The target was a DUF2147 domain-containing protein from Thalassovita, and the sequence used may represent just one domain of it. The binding site lay across several beta strands, their connecting loops and a short helical turn.

Target sequence: MFRSILFCAGLMGGAPALALANSALGTWMTEPDRKGQVAHVEARQCGDALCGQIVRTYDKTGNRVSTPNLGKQLFWDMKQVSPGVYQGTGWLPLQNATFQGNMKVKGDRMVVQGCIAFVCQSQTWRRVRVSS

Starting design, a 63-residue minibinder: VSFNFEARNKEDGETIAAEIRRLRALLRRLRGDPERSREVADAIEALAEILEDFYAENPEFRP

Predicted starting complex, target first:
């Protein structure tokens, strides 16, 4: 009796790299500040953790502007503590102070939270496609 | 620009002011722990600066 149903073919197919669903790596657009300015922040691998750099700033009309903080690190030592969840250190440019930073990636959005003692605030950043 | 920790309304200002009062009470109770005292003092200083920036922009909420 030859009934071979060999449909458990070794699906050797690696999934396409949908690498960014839970990864903070890439470029993110911030919420507008009080002047309506937004920034693009690039999160990249820095040793065994992530760091984030302000790579572009725009005014409220969408025009590229130069600010004193352009090119500076906004966060560092961001270590993944669970899938899509990072903890590390952030920088408050206006206060020139550091704070405990938490980030949680949800696809093309990232909730970024900073806390000073028990006072916490958050923003939702949106992933930026790298194109002109 | 970017991620700014700031008071955005009266309720935020009240929350920050309440936390500063709590931290000052805690600082008075700390004894012989200079590392923790420094951490609490630093948090007070950061929150106080944020609150003063808020009052500068919104003087009607200054107590």
């Amino acid at each position: 009796m030859f009934r071979s149903i060999l449909f458990c073919a070794g699906l050797m197919g690696g999934a396409p790299a949908l690498a960014l669903a839970n990864s903070a790596l890439g470029t993110w657009m911030t919420e507008p500040d009080r002047k309506g300015q937004v920034a693009h922040v690039e999160a990249r691998q820095c040793g065994d953790a992530l760091c984030g750099q302000i790579v572009r700033t725009y005014d409220k009309t969408g025009n590229r502007v130069s600010t004193p903080n352009l090119g500076k690190q906004l966060f560092w030592d961001m270590k993944q503590v669970s899938p899509g969840v990072y903890q590390g250190t952030g920088w408050l440019p206006l206060q020139n102070a550091t704070f405990q930073g938490n980030m949680k990636v949800k696809g093309d959005r990232m909730v970024v939270q900073g806390c000073i003692a028990f006072v916490c605030q958050s923003q939702t950043w949106r992933r930026v496609r790298v194109s002109s | 620009v970017s991620f700014n920790f700031e008071a955005r309304n009266k309720e935020d200002g009240e929350t920050i002011a309440a936390e500063i009062r709590r931290l000052r009470a805690l600082l008075r109770r700390l004894r012989g722990d200079p590392e923790r005292s420094r951490e609490v003092a630093d948090a007070i200083e950061a929150l106080a600066e944020i609150l003063e920036d808020f009052y500068a922009e919104n003087p009607e909420f200054r107590p």

Every structure and every effect on binding described here was computationally predicted, not measured.

In the starting model, the binder's N-terminal loop lay along the target's strands, with Phe3 and Phe5 against target Leu92 and its neighbours. The binder's first helix met the target loop bearing Ala117 and Phe118, and its second helix rested on target Gln95, Ile116 and Val119. Each variant was made from, and compared with, the best design up to that point, called the working design.

## Variant 1: R22Y and A43I

After R22Y and A43I, the predicted affinity for the target was much lower. Binder Arg22, in the first helix, had rested against target Phe118, while Ala43, in the second, had only grazed target Ile116 and Ala117. The variant could not be placed reliably on the target, so neither mutation could be singled out.

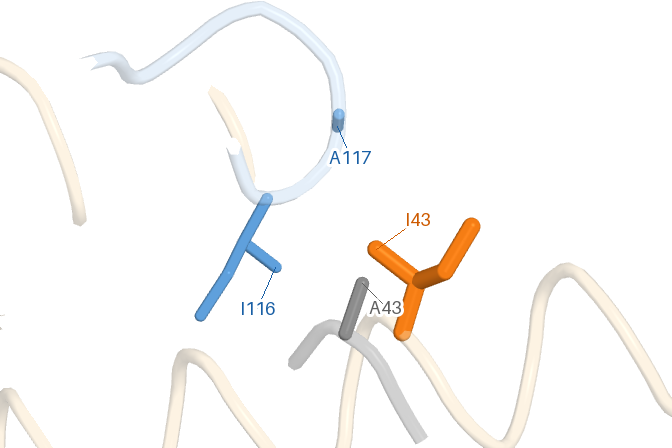
A43I beside target Ile116 and Ala117, with the old side chain in gray, the new one in orange and target residues in blue. Here and below, any dashes link polar atoms that lie close in one sampled model; the discussion ignores those that don't recur across predictions.

## Variant 2: A43I

On its own, A43I registered a large drop in predicted affinity. Isoleucine made no more contact with target Ile116 and Ala117 than alanine had, while binder Ala46 lost target Ile116 and binder Leu47 lost target Val119. A side chain that branches next to the backbone may have pushed the helix out of position. The starting design was retained.

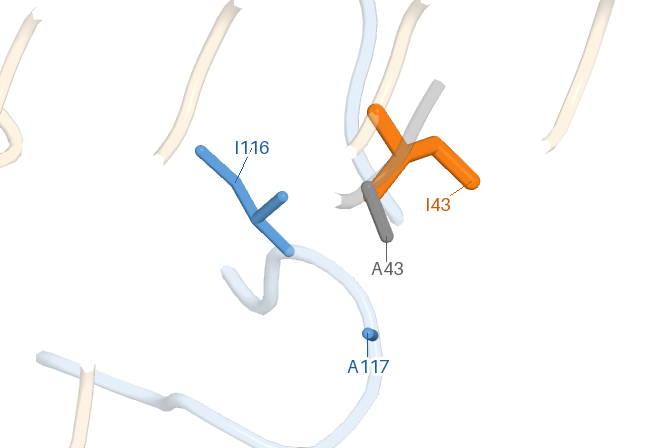
A43I with target Ile116 and Ala117.

## Variant 3: R22E

R22E was judged a loss for predicted binding. Arginine had lain against target Phe118, whereas glutamate found no lasting partner. A long, positively charged side chain generally suits an aromatic ring better than a shorter, negative one, which probably explained the difference.

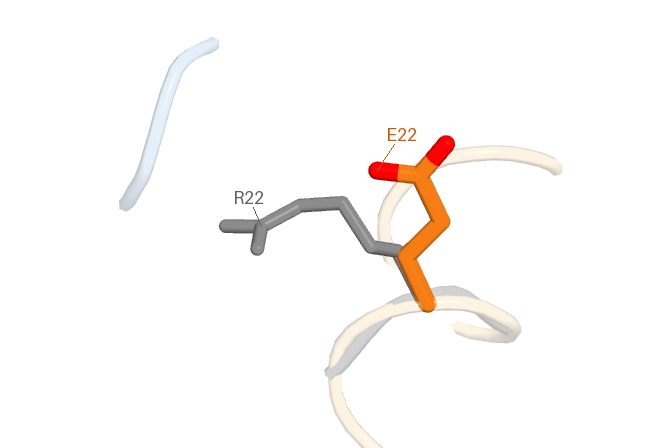
R22E, with the old binder laid onto the new pose and no target residue close enough to be drawn.

## Variant 4: S2G and A43Q

With S2G and A43Q, the modelled complex seemed more tightly bound. In the binder's loop, Gly2 gave up serine's backbone hydrogen bond to target Gln123, but neighbouring Val1 gained contacts with target Val38 and Ala39. Binder Gln43 settled against target Ile116 and Ala117, perhaps because its flexible chain could extend where isoleucine could not. The credit could not be divided, and both mutations entered the working design.

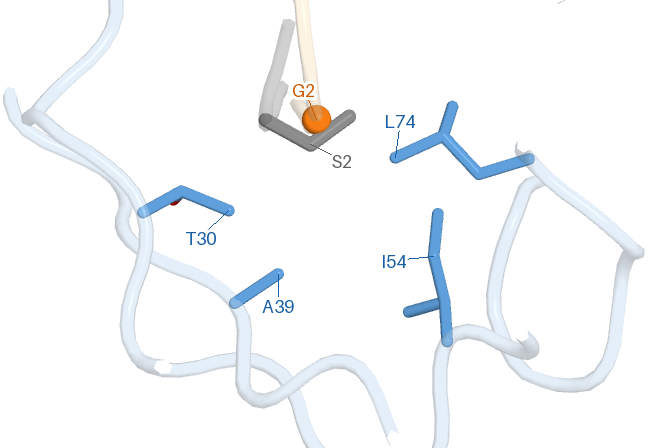
S2G near target Thr30, Ala39, Ile54 and Leu74.

## Variant 5: V1A and T15Y

The predicted effect of V1A and T15Y on binding was neutral. At the binder's N-terminus, alanine kept most of valine's contacts but no longer reached target Thr57. In the first helix, Tyr15 formed a hydrogen bond to the backbone of target Phe118 and, along with binder Ile16, leaned on target Val119, which threonine had only brushed. Gains and losses may have cancelled, and neither mutation was kept.

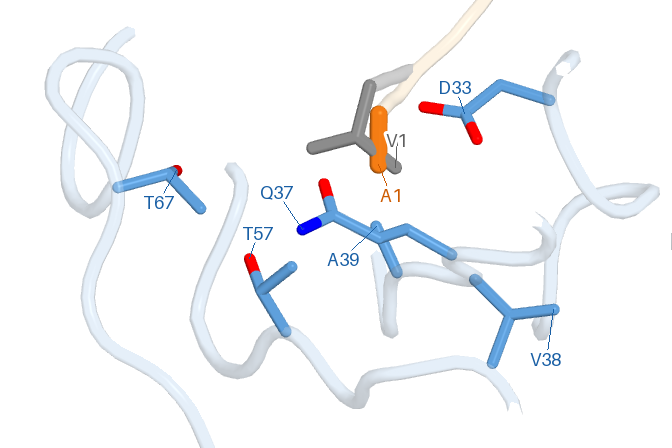
V1A among target Asp33, Gln37, Val38, Ala39, Thr57 and Thr67.

## Variant 6: F3Y and I50N

After F3Y and I50N, the computed affinity was lower. Binder Tyr3 added hydrogen bonds to the backbone of target Gly114 and Gln121 and touched Leu92, but lacked phenylalanine's contacts with Val112, Gln113 and Ser122. In the second helix, the shorter, polar Asn50 scarcely reached target Gln95, on which isoleucine had rested. Either loss of packing could have outweighed the new bonds.

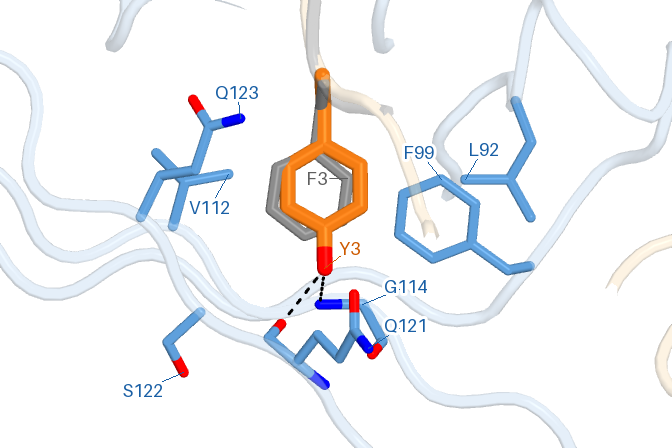
F3Y among target Leu92, Phe99, Val112, Gly114 and Gln121 to Gln123.

## Variant 7: D53Q

D53Q registered essentially no change in predicted affinity. Asp53, in the binder's second helix, had made glancing contact with target Gln95, and glutamine made equally faint contact with target Arg34. The negative charge appeared to matter little at this peripheral position, and the mutation was set aside.

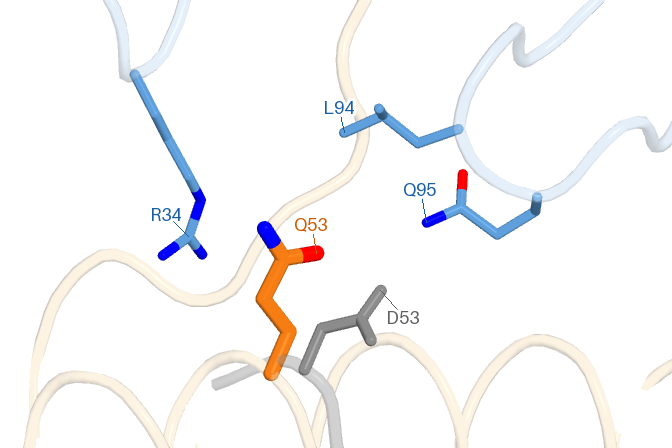
D53Q near target Arg34, Leu94 and Gln95.

## Variant 8: F3M and I50K

Together, F3M and I50K amounted to a large loss for predicted binding. They removed the binder's aromatic ring from the pocket around target Phe99 and Val112 and put a charge where isoleucine had met target Gln95. No dependable arrangement of the complex emerged, so the share of each mutation remained unknown.

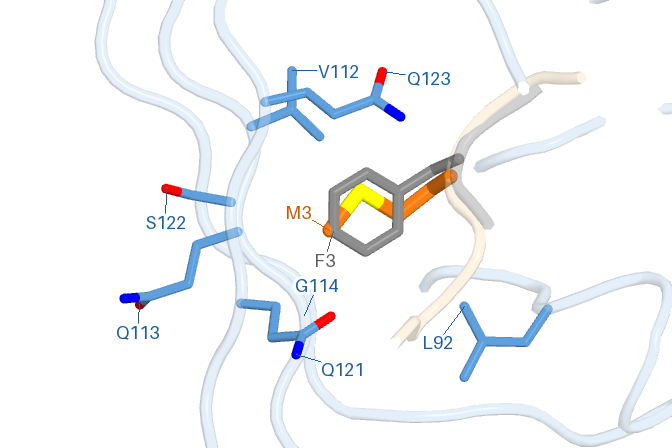
F3M among target Leu92, Val112 to Gly114 and Gln121 to Gln123.

## Variant 9: E6T and I50N

With E6T and I50N, the modelled complex seemed far more loosely bound. In the binder's loop, Thr6 kept the backbone hydrogen bond to target Gln121 but lost glutamate's packing and salt bridge with Arg34. Binder Asn50 again hardly met target Gln95, and binder Ala46 shifted from target Ile116 to Gln95. I50N had now appeared in two poorer variants, which cast suspicion on it without isolating its effect.

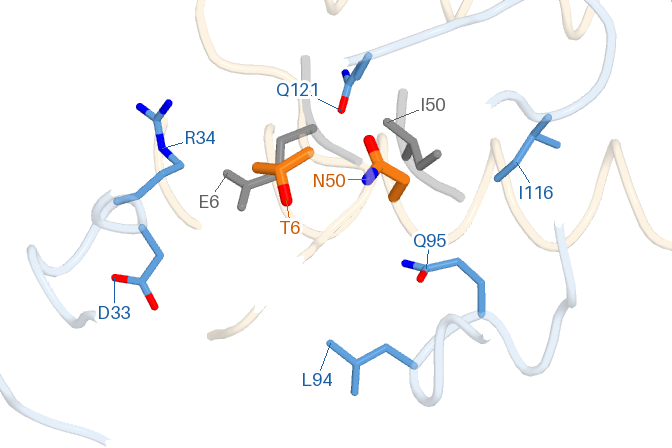
E6T and I50N with target Asp33, Arg34, Leu94, Gln95, Ile116 and Gln121.

## Variant 10: E57Y

The computed effect of E57Y on binding was neutral. Glu57, in the binder's second helix, had formed a salt bridge with target Arg34; tyrosine lay against that arginine instead, and binder Glu6 ceased to pack there. New salt bridges, from binder Asp53 to target Arg34 and from binder Arg8 to target Glu31, may have compensated. The working design kept Glu57.

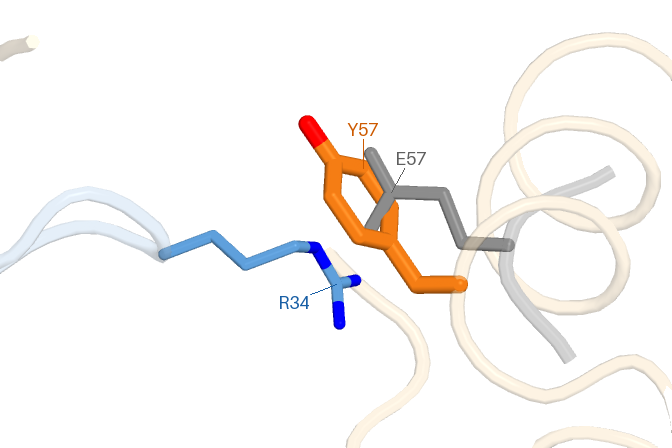
E57Y beside target Arg34.

## Variant 11: Q43M and D53L

After Q43M and D53L, the expected affinity was about the same. Binder Met43 covered target Ile116 and Ala117 as glutamine had, and Leu53, like aspartate, only skimmed target Gln95. Methionine and glutamine are similarly long and flexible, which suggested that shape mattered more than polarity at position 43. Neither mutation was carried forward.

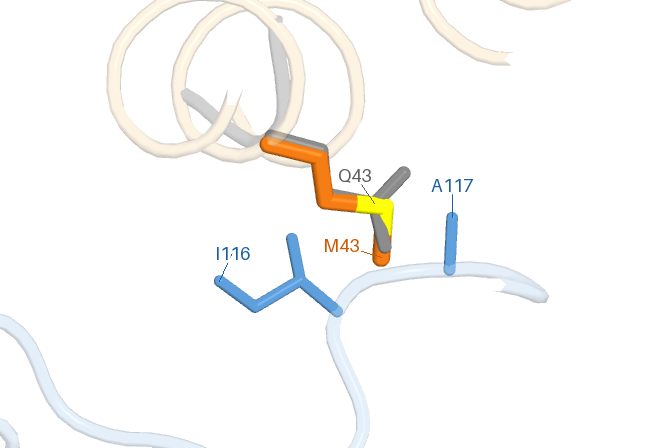
Q43M beside target Ile116 and Ala117.

## Variant 12: F5E

F5E registered a steep fall in predicted affinity. Phe5, in the binder's loop, had occupied a largely hydrophobic patch that included target Leu92, Ile116, Val119 and Cys120. The variant had no trustworthy bound structure, but a likely cause was the cost of stripping water from a carboxylate to place it among nonpolar groups.

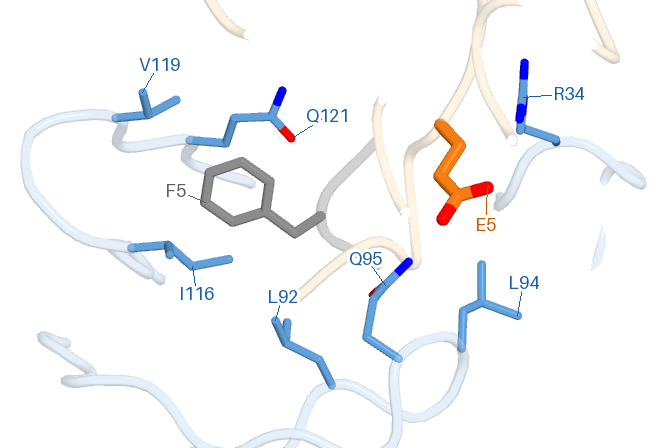
F5E, laid onto the earlier design's pose, with target residues including Leu92, Leu94, Ile116, Val119 and Gln121.

## Variant 13: F5M

F5M was judged a gain for predicted binding. Methionine retained contact with target Leu92, Ile116, Val119, Cys120 and Gln121, although not with Gly114 or Cys115. Binder Ile16 also came against target Val119, while binder Ala46 left target Ile116. A pliable hydrophobic chain may have let the surrounding interface settle better than the rigid ring had. F5M joined the working design.

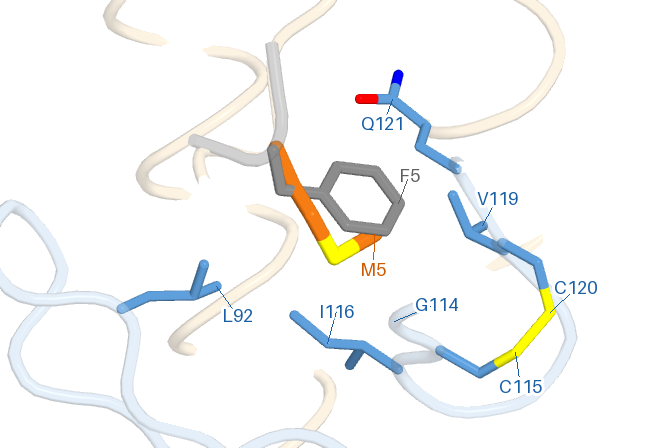
F5M among target Leu92, Gly114 to Ile116 and Val119 to Gln121.

## Variant 14: Q43F

With Q43F, the modelled complex seemed more loosely bound. Phenylalanine touched target Ile116 and Ala117 just as glutamine had, and binder Ala46 regained Ile116, so the contacts did not explain the decline. Taken with the isoleucine and methionine variants, the result suggested that position 43 accommodated slender, flexible chains better than stiff, bulky ones.

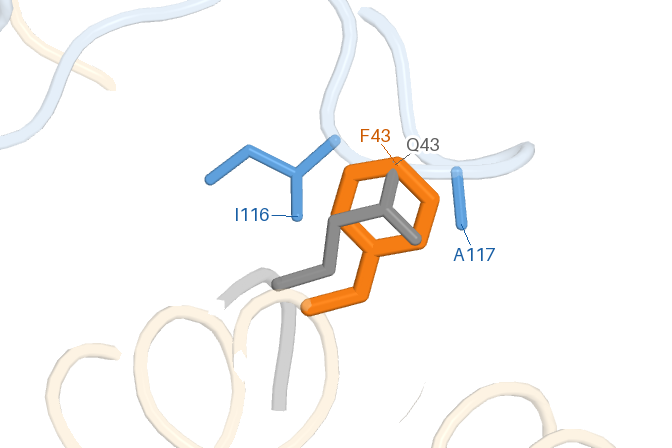
Q43F beside target Ile116 and Ala117.

## Variant 15: E6F

The predicted effect of E6F on binding was neutral. Phenylalanine lost glutamate's contact with target Arg34 but preserved the backbone hydrogen bond to target Gln121. In this working design, binder Glu6 no longer formed a salt bridge with Arg34, so its side chain perhaps had little to lose. The mutation was not adopted.

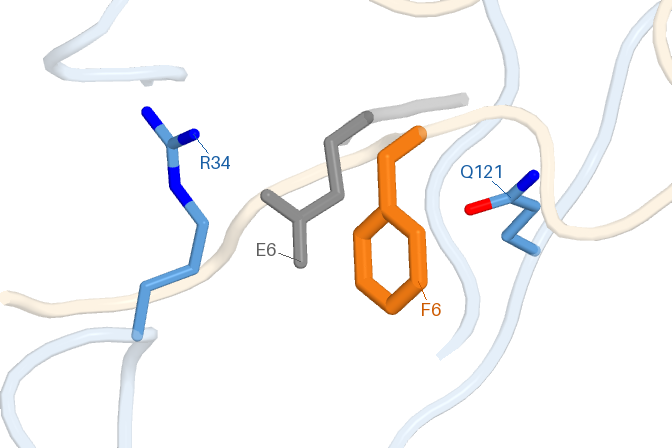
E6F with target Arg34 and Gln121.

## Variant 16: L23K

After L23K, the computed affinity was much lower. Leu23, in the binder's first helix, had sat against target Ala117, which lysine hardly touched. Binder Glu19 also lost its hydrogen bond to the backbone of target Phe118. Introducing a charge at this small nonpolar contact probably unsettled the helix's hold on the target loop.

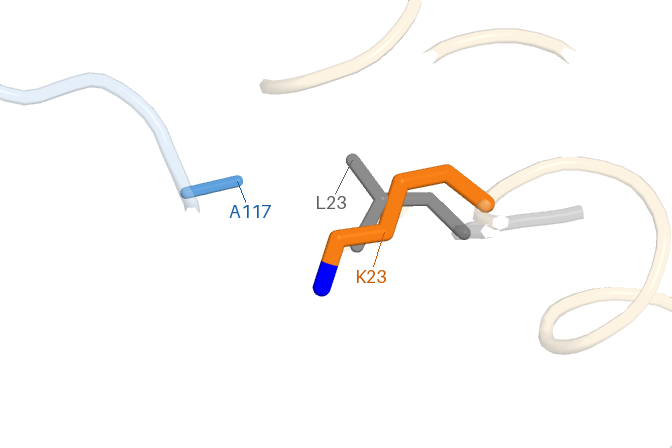
L23K beside target Ala117.

## Variant 17: F3W

F3W registered a drop in predicted affinity. Tryptophan reached new target residues, including Leu74, Phe75, Met103 and Trp125, but abandoned Leu92, Ser122 and Gln123. Binder Val1 lost target Thr57 and switched its backbone hydrogen bond from Asn69 to Asp33, while binder Gly2 gained one to target Gln123. The larger ring apparently fitted only by rearranging the N-terminus, at a cost its extra contacts did not repay.

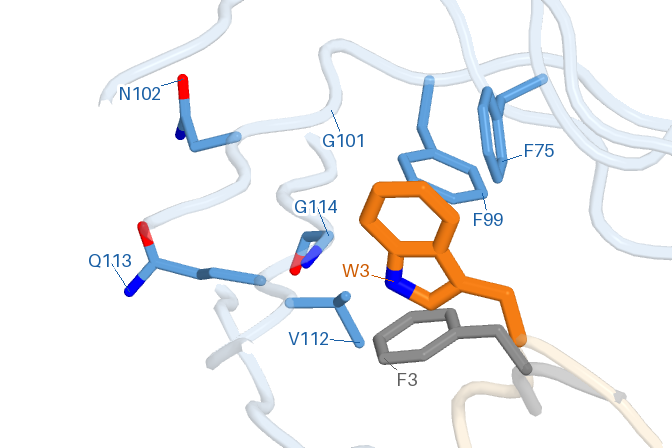
F3W among target Phe75, Phe99, Gly101, Asn102 and Val112 to Gly114.

## Variant 18: E45R

E45R amounted to a gain for predicted binding. Glu45, in the binder's second helix, had made no persistent contact, whereas arginine formed hydrogen bonds to the backbone of target Gln95 and Asn96. Arginine has the reach and the donor groups to engage backbone carbonyls, which a carboxylate cannot do. These bonds evidently outweighed the lost contact between binder Glu49 and target Gln95, and E45R entered the working design.

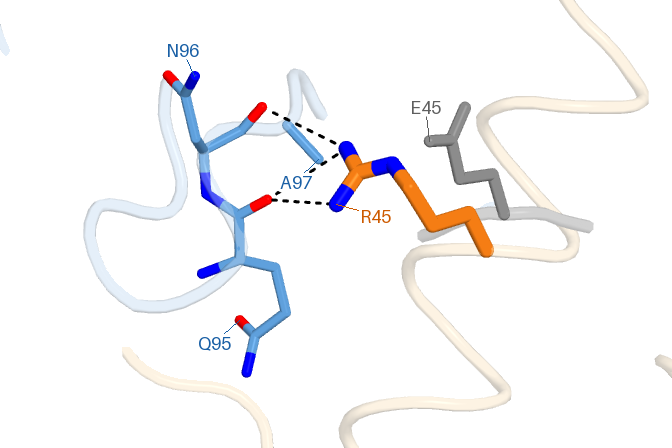
E45R with target Gln95, Asn96 and Ala97.

## Variant 19: G2L and E57F

With G2L and E57F, the modelled complex seemed more loosely bound. Unlike glycine, binder Leu2 pressed against target Ala39 and Ile54 and made a backbone hydrogen bond to Gln123. However, binder Val1 lost its bond to target Asn69, and binder Phe3 lost target Ser122. Phe57 gave up the salt bridge to target Arg34, which binder Asp53 took over. Crowding at the N-terminus was a plausible cause, but the mutations were not tested separately.

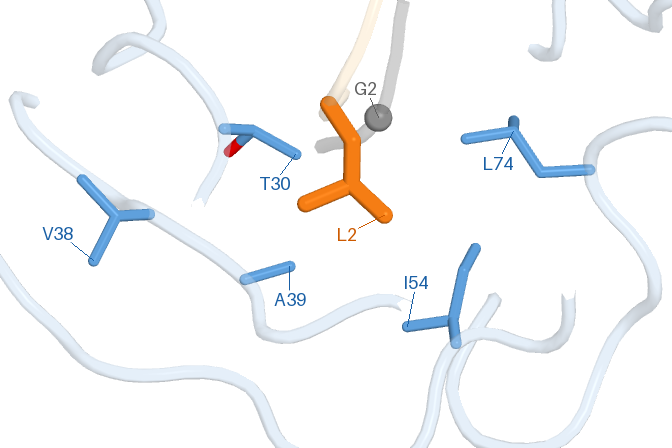
G2L among target Thr30, Val38, Ala39, Ile54 and Leu74.

## The resulting design

The best design of the series carried S2G, F5M, A43Q and E45R. Its predicted binding was far better than that of the starting design, and its interface was modelled with confidence.

Final sequence: VGFNMEARNKEDGETIAAEIRRLRALLRRLRGDPERSREVADQIRALAEILEDFYAENPEFRP

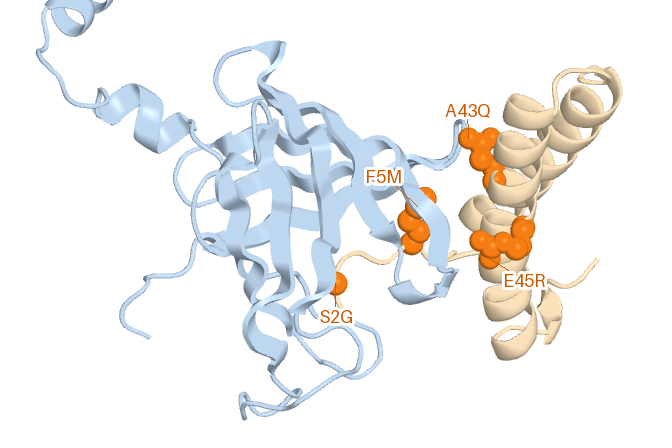
The whole final complex, with the target in pale blue, the binder in pale orange and the side chains that differ from the start as orange spheres.

The predictions favored a binder whose N-terminal loop set two hydrophobic side chains against the target's strands. At position 3, facing target Phe99 and Val112, phenylalanine did best; tryptophan was poorer, as were the double mutants containing tyrosine or methionine. At position 5, facing target Leu92, Ile116 and Val119, methionine surpassed phenylalanine. Backbone hydrogen bonds from binder Val1 to target Asn69 and from binder Glu6 to target Gln121 flanked these anchors. Glycine at position 2 was compatible with this arrangement, although it was never assessed alone.

In the first helix, the predictions favored Arg22 against target Phe118 and nonpolar Leu23 against Ala117, with binder Glu19 bonded to the backbone of that loop. In the second, they favored a flexible glutamine or methionine at position 43, over target Ile116 and Ala117, and arginine at 45, reaching the backbone of target Gln95 and Asn96. Binder Ile50 seemed worth keeping against target Gln95, though only paired mutations supported this. Positions 6, 53 and 57 each tolerated a single substitution.

The changes the predictions disfavored were charges at the hydrophobic positions 5 and 23, an acid at 22, a beta-branched or aromatic residue at 43 and an oversized ring at 3. Side chains that fitted without disturbing their neighbours were generally a better guide than added contacts alone.